A phenylalanine lying in a β-strand, amid polar and charged neighbours, was the most distinctive residue of the site examined on Galdieria replication factor A protein 3.

The target sequence was: MTTVSALPTEKAPFVNGSTIRQYVGKKVFIAGKVISLREGTLLVQTSDQQQLQIFGSRCTVGEGVPILCLVFVSPNGTATEIQTFPAGNNFDLNLYEEVSKFCNGPFASLF

The starting binder, a nanobody, was: EVQLVESGGGLVQAGGSLRLSCVASGIIVRNADIAWYRQPPGNERDWVATIGPRYIFYADSVKGRFTVSRDNAKNTLYLQMNSLEPEDTATYYCWDLRRDIWGQGTLVTVSS

Predicted complex (target, then binder):
């Protein structure tokens, strides 16, 4: 291991259900509301009203709770949980959606 | 202490096959989410495949040619690489997604 590019650090853009597929093989933040959790598979309704399966989840919050999740992006609109943060019931998913639109262009490095 | 150690790399001719191993200690691979990455010479690392307890995903560039598997008794992951192409030349790493632990890597060179 000889380069910084081998370290799993640095920017993780904020994405939504529509843009996450652009990041296959990378880490991203995504927010949404919990739809269900079954046997470590978390189903989330994203800020742009799509559904995302997140595998390997250790999430303990219940249905309807907003979360922010750092995930590794997989093909076909799925992901693997790296870490999930409860966002609280006052988390503004509409504001998150606006932020995610800004963060996914050439300005991702600003975040 | 968690460690991942890759092995099995080497020189192979195009069209050939190679099996890489990722031996884990300090974690139980049956319950882990581990990704294979590769770094071609002079380039950024690229995702190859990810295996978790109930899923396996592959990058499009390797789908149908590479297979990830797990031997829980040996606490080892394998990457079976078939139909190798010169573009598969890279140092291959395994990575524990949750613990942010990388192996030291194993070099695969595919000659034309």

All structures and binding effects were estimated by computation and would need to be confirmed experimentally. Each mutant was made from, and compared with, the best design so far, called the incumbent. Residues were numbered sequentially along each chain, not by an antibody convention.

Relative to the starting design, F57K in CDR2 with L97Q and R99I in CDR3 made the predicted interaction weaker. Neither design could be placed reliably on the target, so contacts offered no explanation.

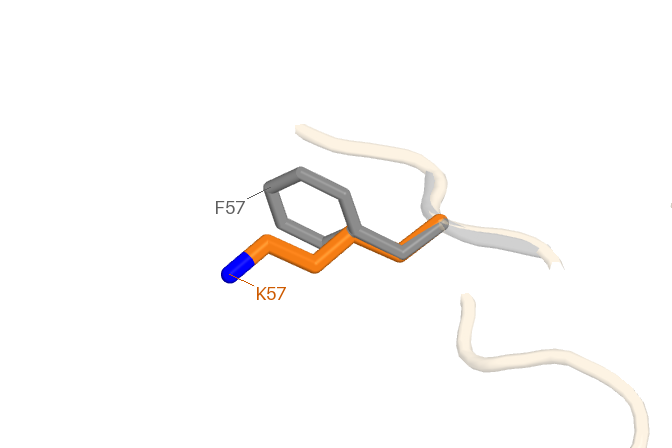
F57K is shown with the old binder laid onto the new pose, the old side chain gray and the new orange; target residues, blue in close-ups, are here too distant to draw. Only one of the repeated predictions is pictured each time, with dashes for its possible hydrogen bonds; the description keeps to bonds found in a majority of the models.

The binder was next modified through Y55N in CDR2, and its computed affinity fell. The binding mode remained uncertain, leaving the cost of removing the aromatic ring unexplained.

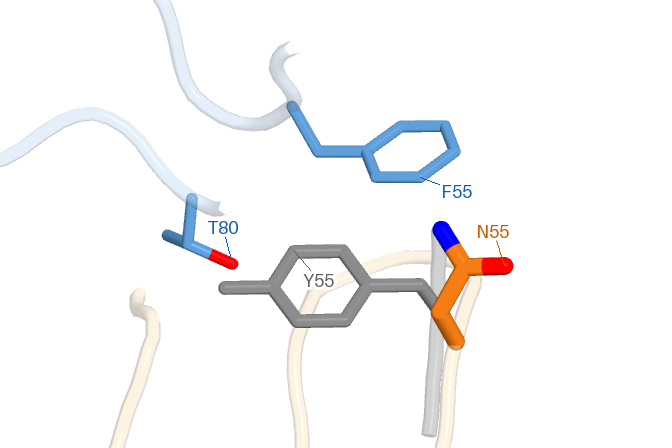
Y55N is shown with target F55 and T80.

The mutant combining Y55N, F57D and R98K looked, in the prediction, like a better binder and became the incumbent. A defined pose emerged, in which N55 rested against target F55, while D57 hydrogen-bonded to target S74 and touched P75 beside it. In CDR3, K98 donated a hydrogen bond to the backbone of target G56, despite the like charge of target R58 nearby. No single replacement could be credited, and Y55N alone had been unfavorable.

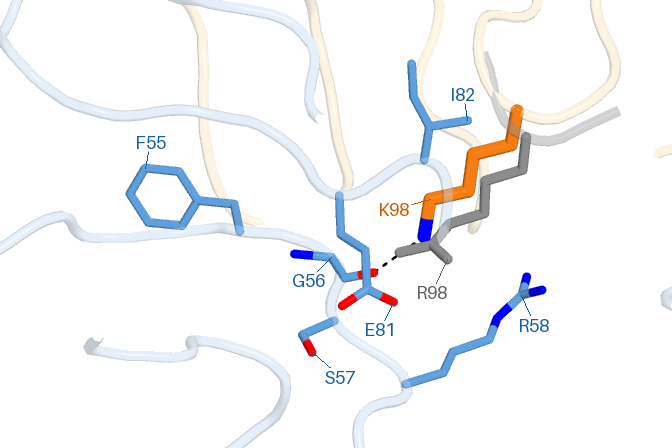
R98K is shown with target G56, R58, E81 and I82.

In comparison to the incumbent, the binder carrying D33E, D57R and L97N showed a large loss of predicted affinity. Previously, D33 in CDR1 had met target T80, D57 had bonded to target S74, and L97 had lain against target F72 and T80. The mutant had no dependable pose, perhaps because of the charge reversal or the polar amide replacing leucine.

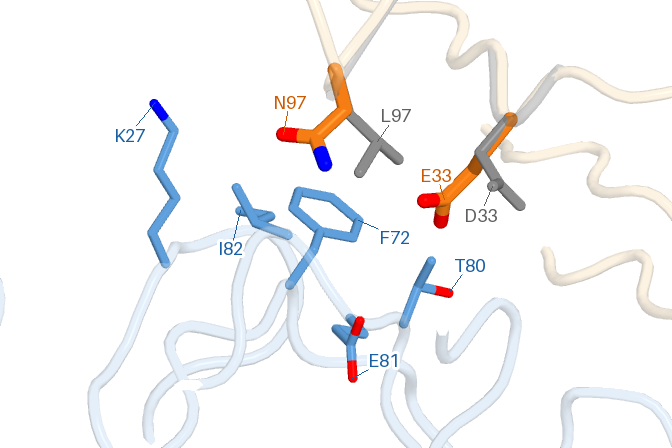
L97N and D33E are laid onto the earlier pose, near target F72 and T80.

Relative to the incumbent, R54H made the modelled interaction neither stronger nor weaker and was not retained. R54 in CDR2 had formed a salt bridge with target E39, whereas histidine found no stable partner. That ion pair apparently contributed little, as is common where water competes for the charges.

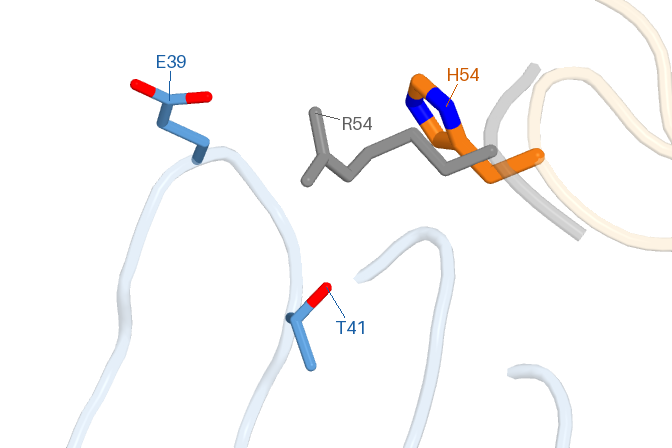
R54H is shown with target E39 and T41.

When the binder was modified through R54N, W95V and K98R, its expected affinity held steady, and the incumbent stayed. N54 gave up the bridge to target E39, and V95 lost the tryptophan's contacts with target K27 and F72. Meanwhile, R98 added a hydrogen bond to the backbone of target E81, and binder L97 and D100 made polar contacts with target K27. Gains and losses may have cancelled.

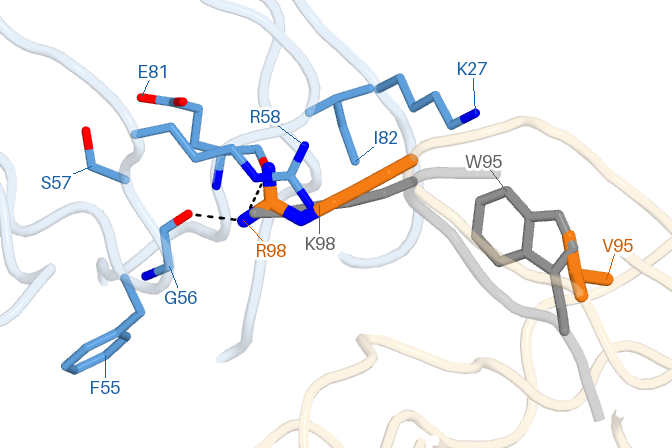
K98R and W95V are shown with target K27, G56, R58 and E81.

The L97P mutant looked, in the model, like a far worse binder than the incumbent. Leucine had rested against target F72 and T80, whereas with proline no reliable pose was found. Proline probably gave up that nonpolar contact and, by constraining the backbone, may also have distorted CDR3.

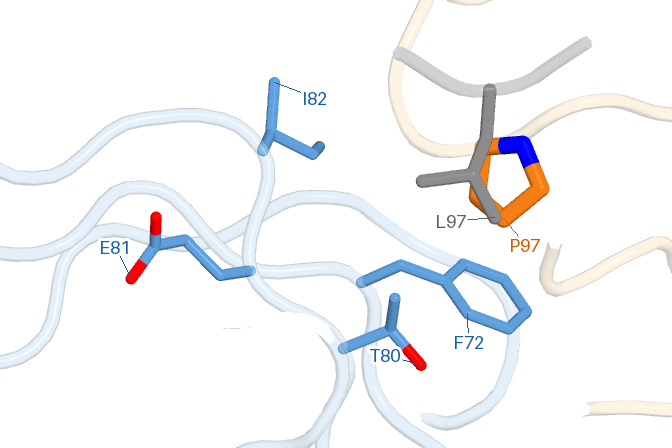
L97P is shown with target F72, T80, E81 and I82.

Compared with the incumbent, the binder carrying T50L showed a large gain in computed affinity and was carried forward. Threonine at this CDR2 position had only grazed target F72, whereas leucine packed against the ring, probably burying more nonpolar surface. Elsewhere, N55 gained a hydrogen bond to target T80 and K98 to the backbone of target E81, although W95 lost contact with target F72.

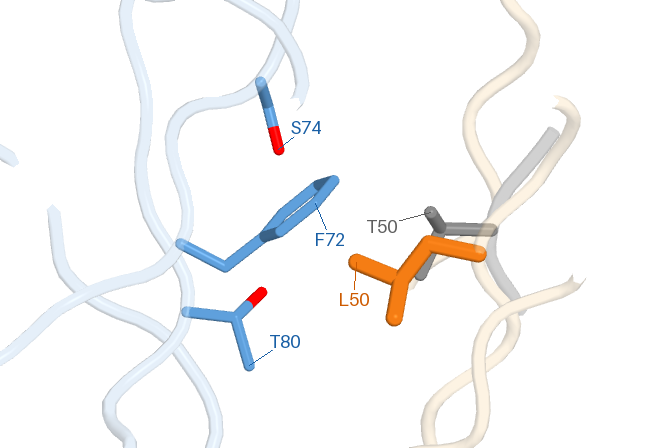
T50L is shown with target F72, S74 and T80.

Relative to this new incumbent, K98R made the predicted interaction weaker. Arginine kept the hydrogen bonds to the target backbone at G56 and E81 and added another at I82, but no longer packed against that isoleucine. The bridge from R54 to target E39 also disappeared, while D100 gained one to target K27. These mixed changes did not clearly explain the decline.

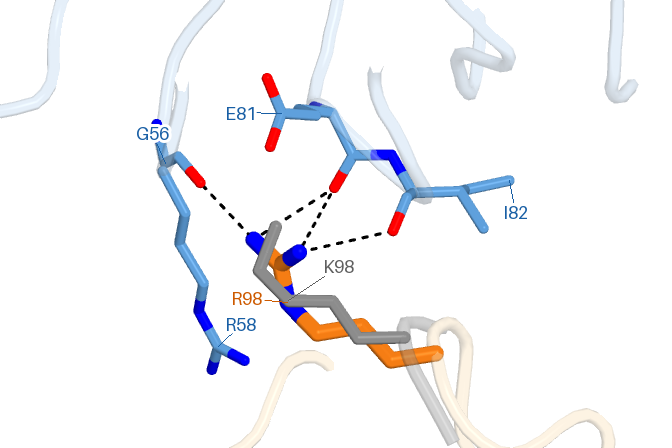
K98R is shown with target G56, R58, E81 and I82.

The binder was then modified through D100G in CDR3, and its modelled affinity fell sharply. Aspartate had merely brushed target K27, and glycine made no lasting contact, yet the pose shifted and K98 left target I82. Glycine may have loosened the loop, and removing a negative charge near the target lysine may have added to the cost.

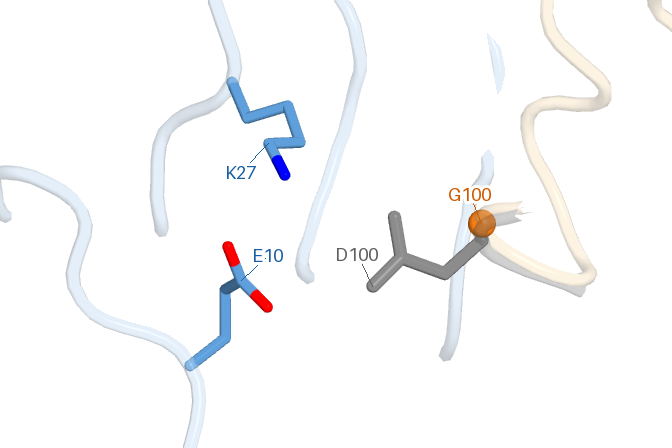
D100G is shown with target E10 and K27.

The L97F mutant was predicted to be a far worse binder than the incumbent. Phenylalanine touched target F72, T80 and I82, just as leucine had, but N55 lost its hydrogen bond to target T80. The larger, rigid ring possibly disturbed the surrounding fit.

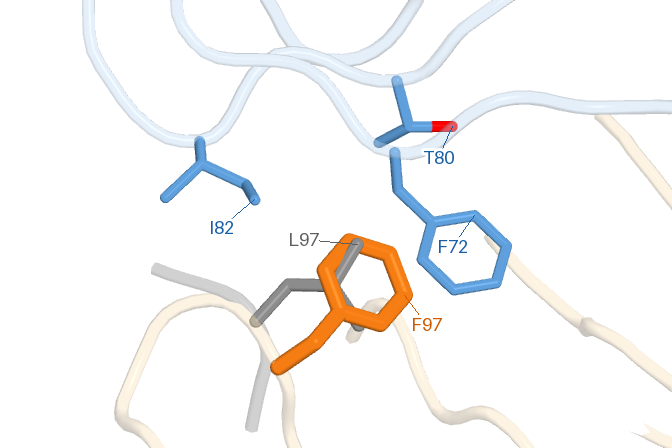
L97F is shown with target F72, T80 and I82.

In comparison to the incumbent, the binder carrying K98Y showed a large loss of expected affinity. On the target, tyrosine still reached I82 and the E81 backbone, but lost the G56 hydrogen bond and the packing against R58. Binder D33 and N55 also lost contacts with target T80. Relief from charge repulsion evidently did not compensate.

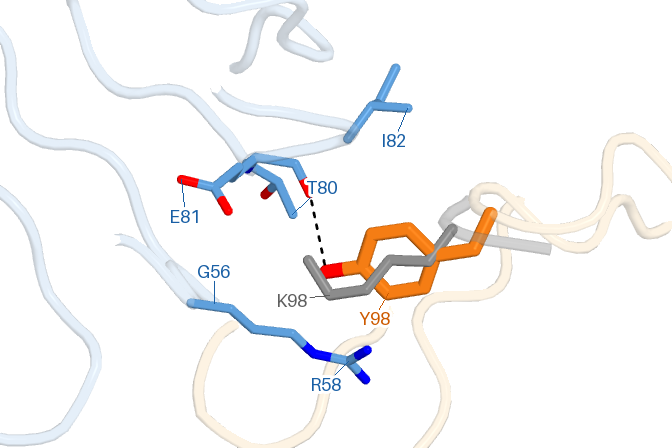
K98Y is shown with target G56, R58, T80, E81 and I82.

Relative to the incumbent, W95E made the predicted interaction stronger and was carried forward. Tryptophan at this CDR3 position had leaned on target K27, whereas glutamate formed a salt bridge with it. Complementing the lysine's charge seemed to outweigh the contacts lost by binder Y37, W47 and L97 with target G25, V24 and T80, respectively.

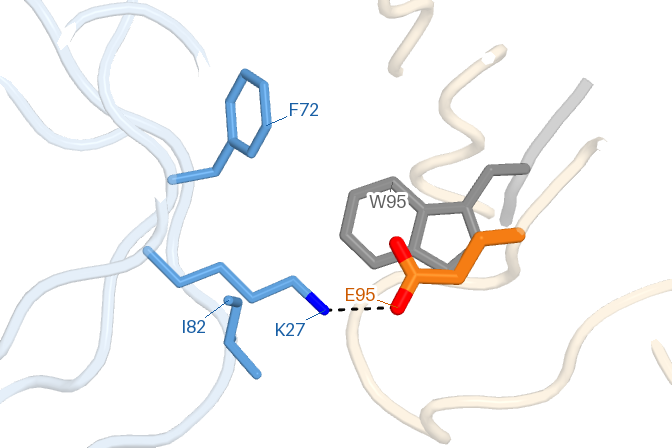
W95E is shown with target K27, F72 and I82.

When that binder was modified through L50Y, R54H and L97R together, its computed affinity fell steeply. Both leucines had contacted target F72, and R54 had paired with target E39, but the mutant could not be positioned with confidence. Since R54H had earlier been tolerated, added bulk or charge beside target F72 was the likelier cause.

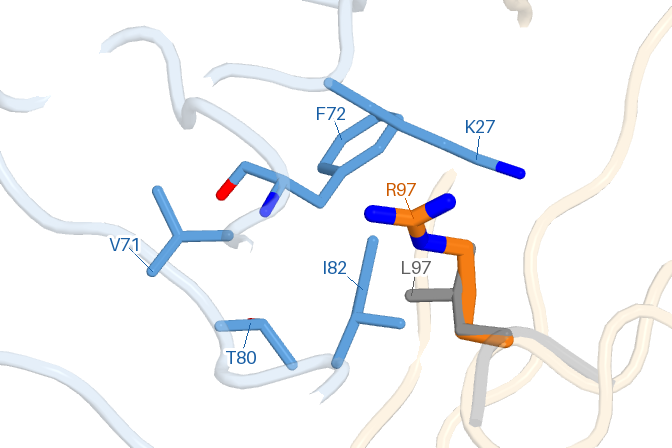
L97R is laid onto the earlier pose, near target K27, F72 and T80.

The K98T mutant looked, in the model, like a worse binder than the incumbent. Threonine still touched target I82 but was presumably too short to reach the target backbone at G56 and E81, where lysine had donated hydrogen bonds.

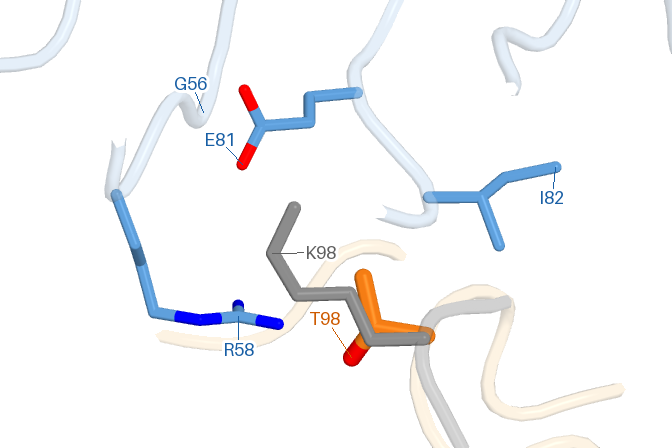
K98T is shown with target G56, R58, E81 and I82.

Compared with the incumbent, the binder carrying D33S showed essentially no change in expected affinity and was not adopted. Serine scarcely reached target T80, against which aspartate had packed. New contacts, including a salt bridge from K98 to target E81, may have offset that loss.

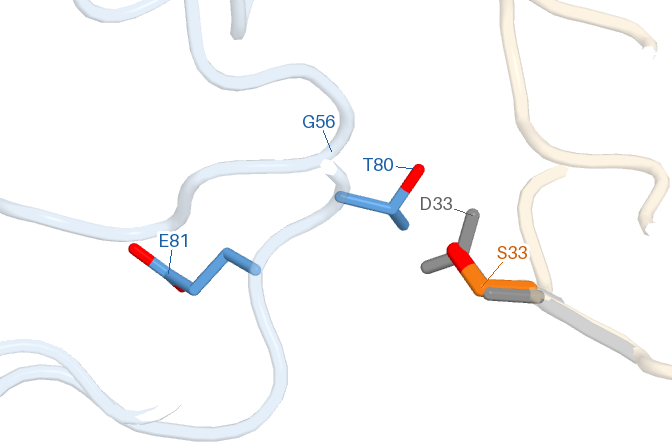
D33S is shown with target G56, T80 and E81.

The best design overall carried T50L, Y55N, F57D, W95E and R98K. It had a confidently modelled interface and was predicted to bind far better than the start.

Its sequence was: EVQLVESGGGLVQAGGSLRLSCVASGIIVRNADIAWYRQPPGNERDWVALIGPRNIDYADSVKGRFTVSRDNAKNTLYLQMNSLEPEDTATYYCEDLKRDIWGQGTLVTVSS

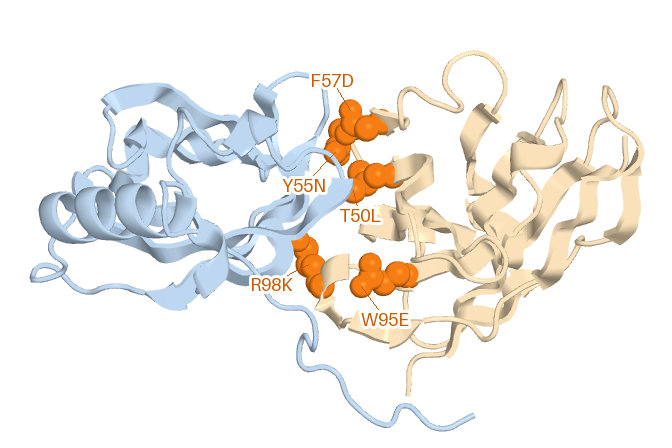
The final complex is shown with the target pale blue, the binder pale orange and the side chains differing from the start as orange spheres.

Taken together, the predictions favored a binder that covered target F72 with medium-sized aliphatic side chains, leucine at both 50 and 97, alongside framework W47. They favored acidic residues at 95 and 100 facing target K27, and lysine at 98 reaching the target backbone at G56 and E81. Small polar residues, N55 and D57, supplied hydrogen bonds to target T80 and S74, although their separate benefits were not established. Binder positions 33 and 54 tolerated serine and histidine, respectively. The replacements to avoid were proline or phenylalanine at 97, glycine at 100, and arginine, tyrosine or threonine at 98. Polar or charged residues at 97 were also disfavored, though they were tested only alongside other replacements.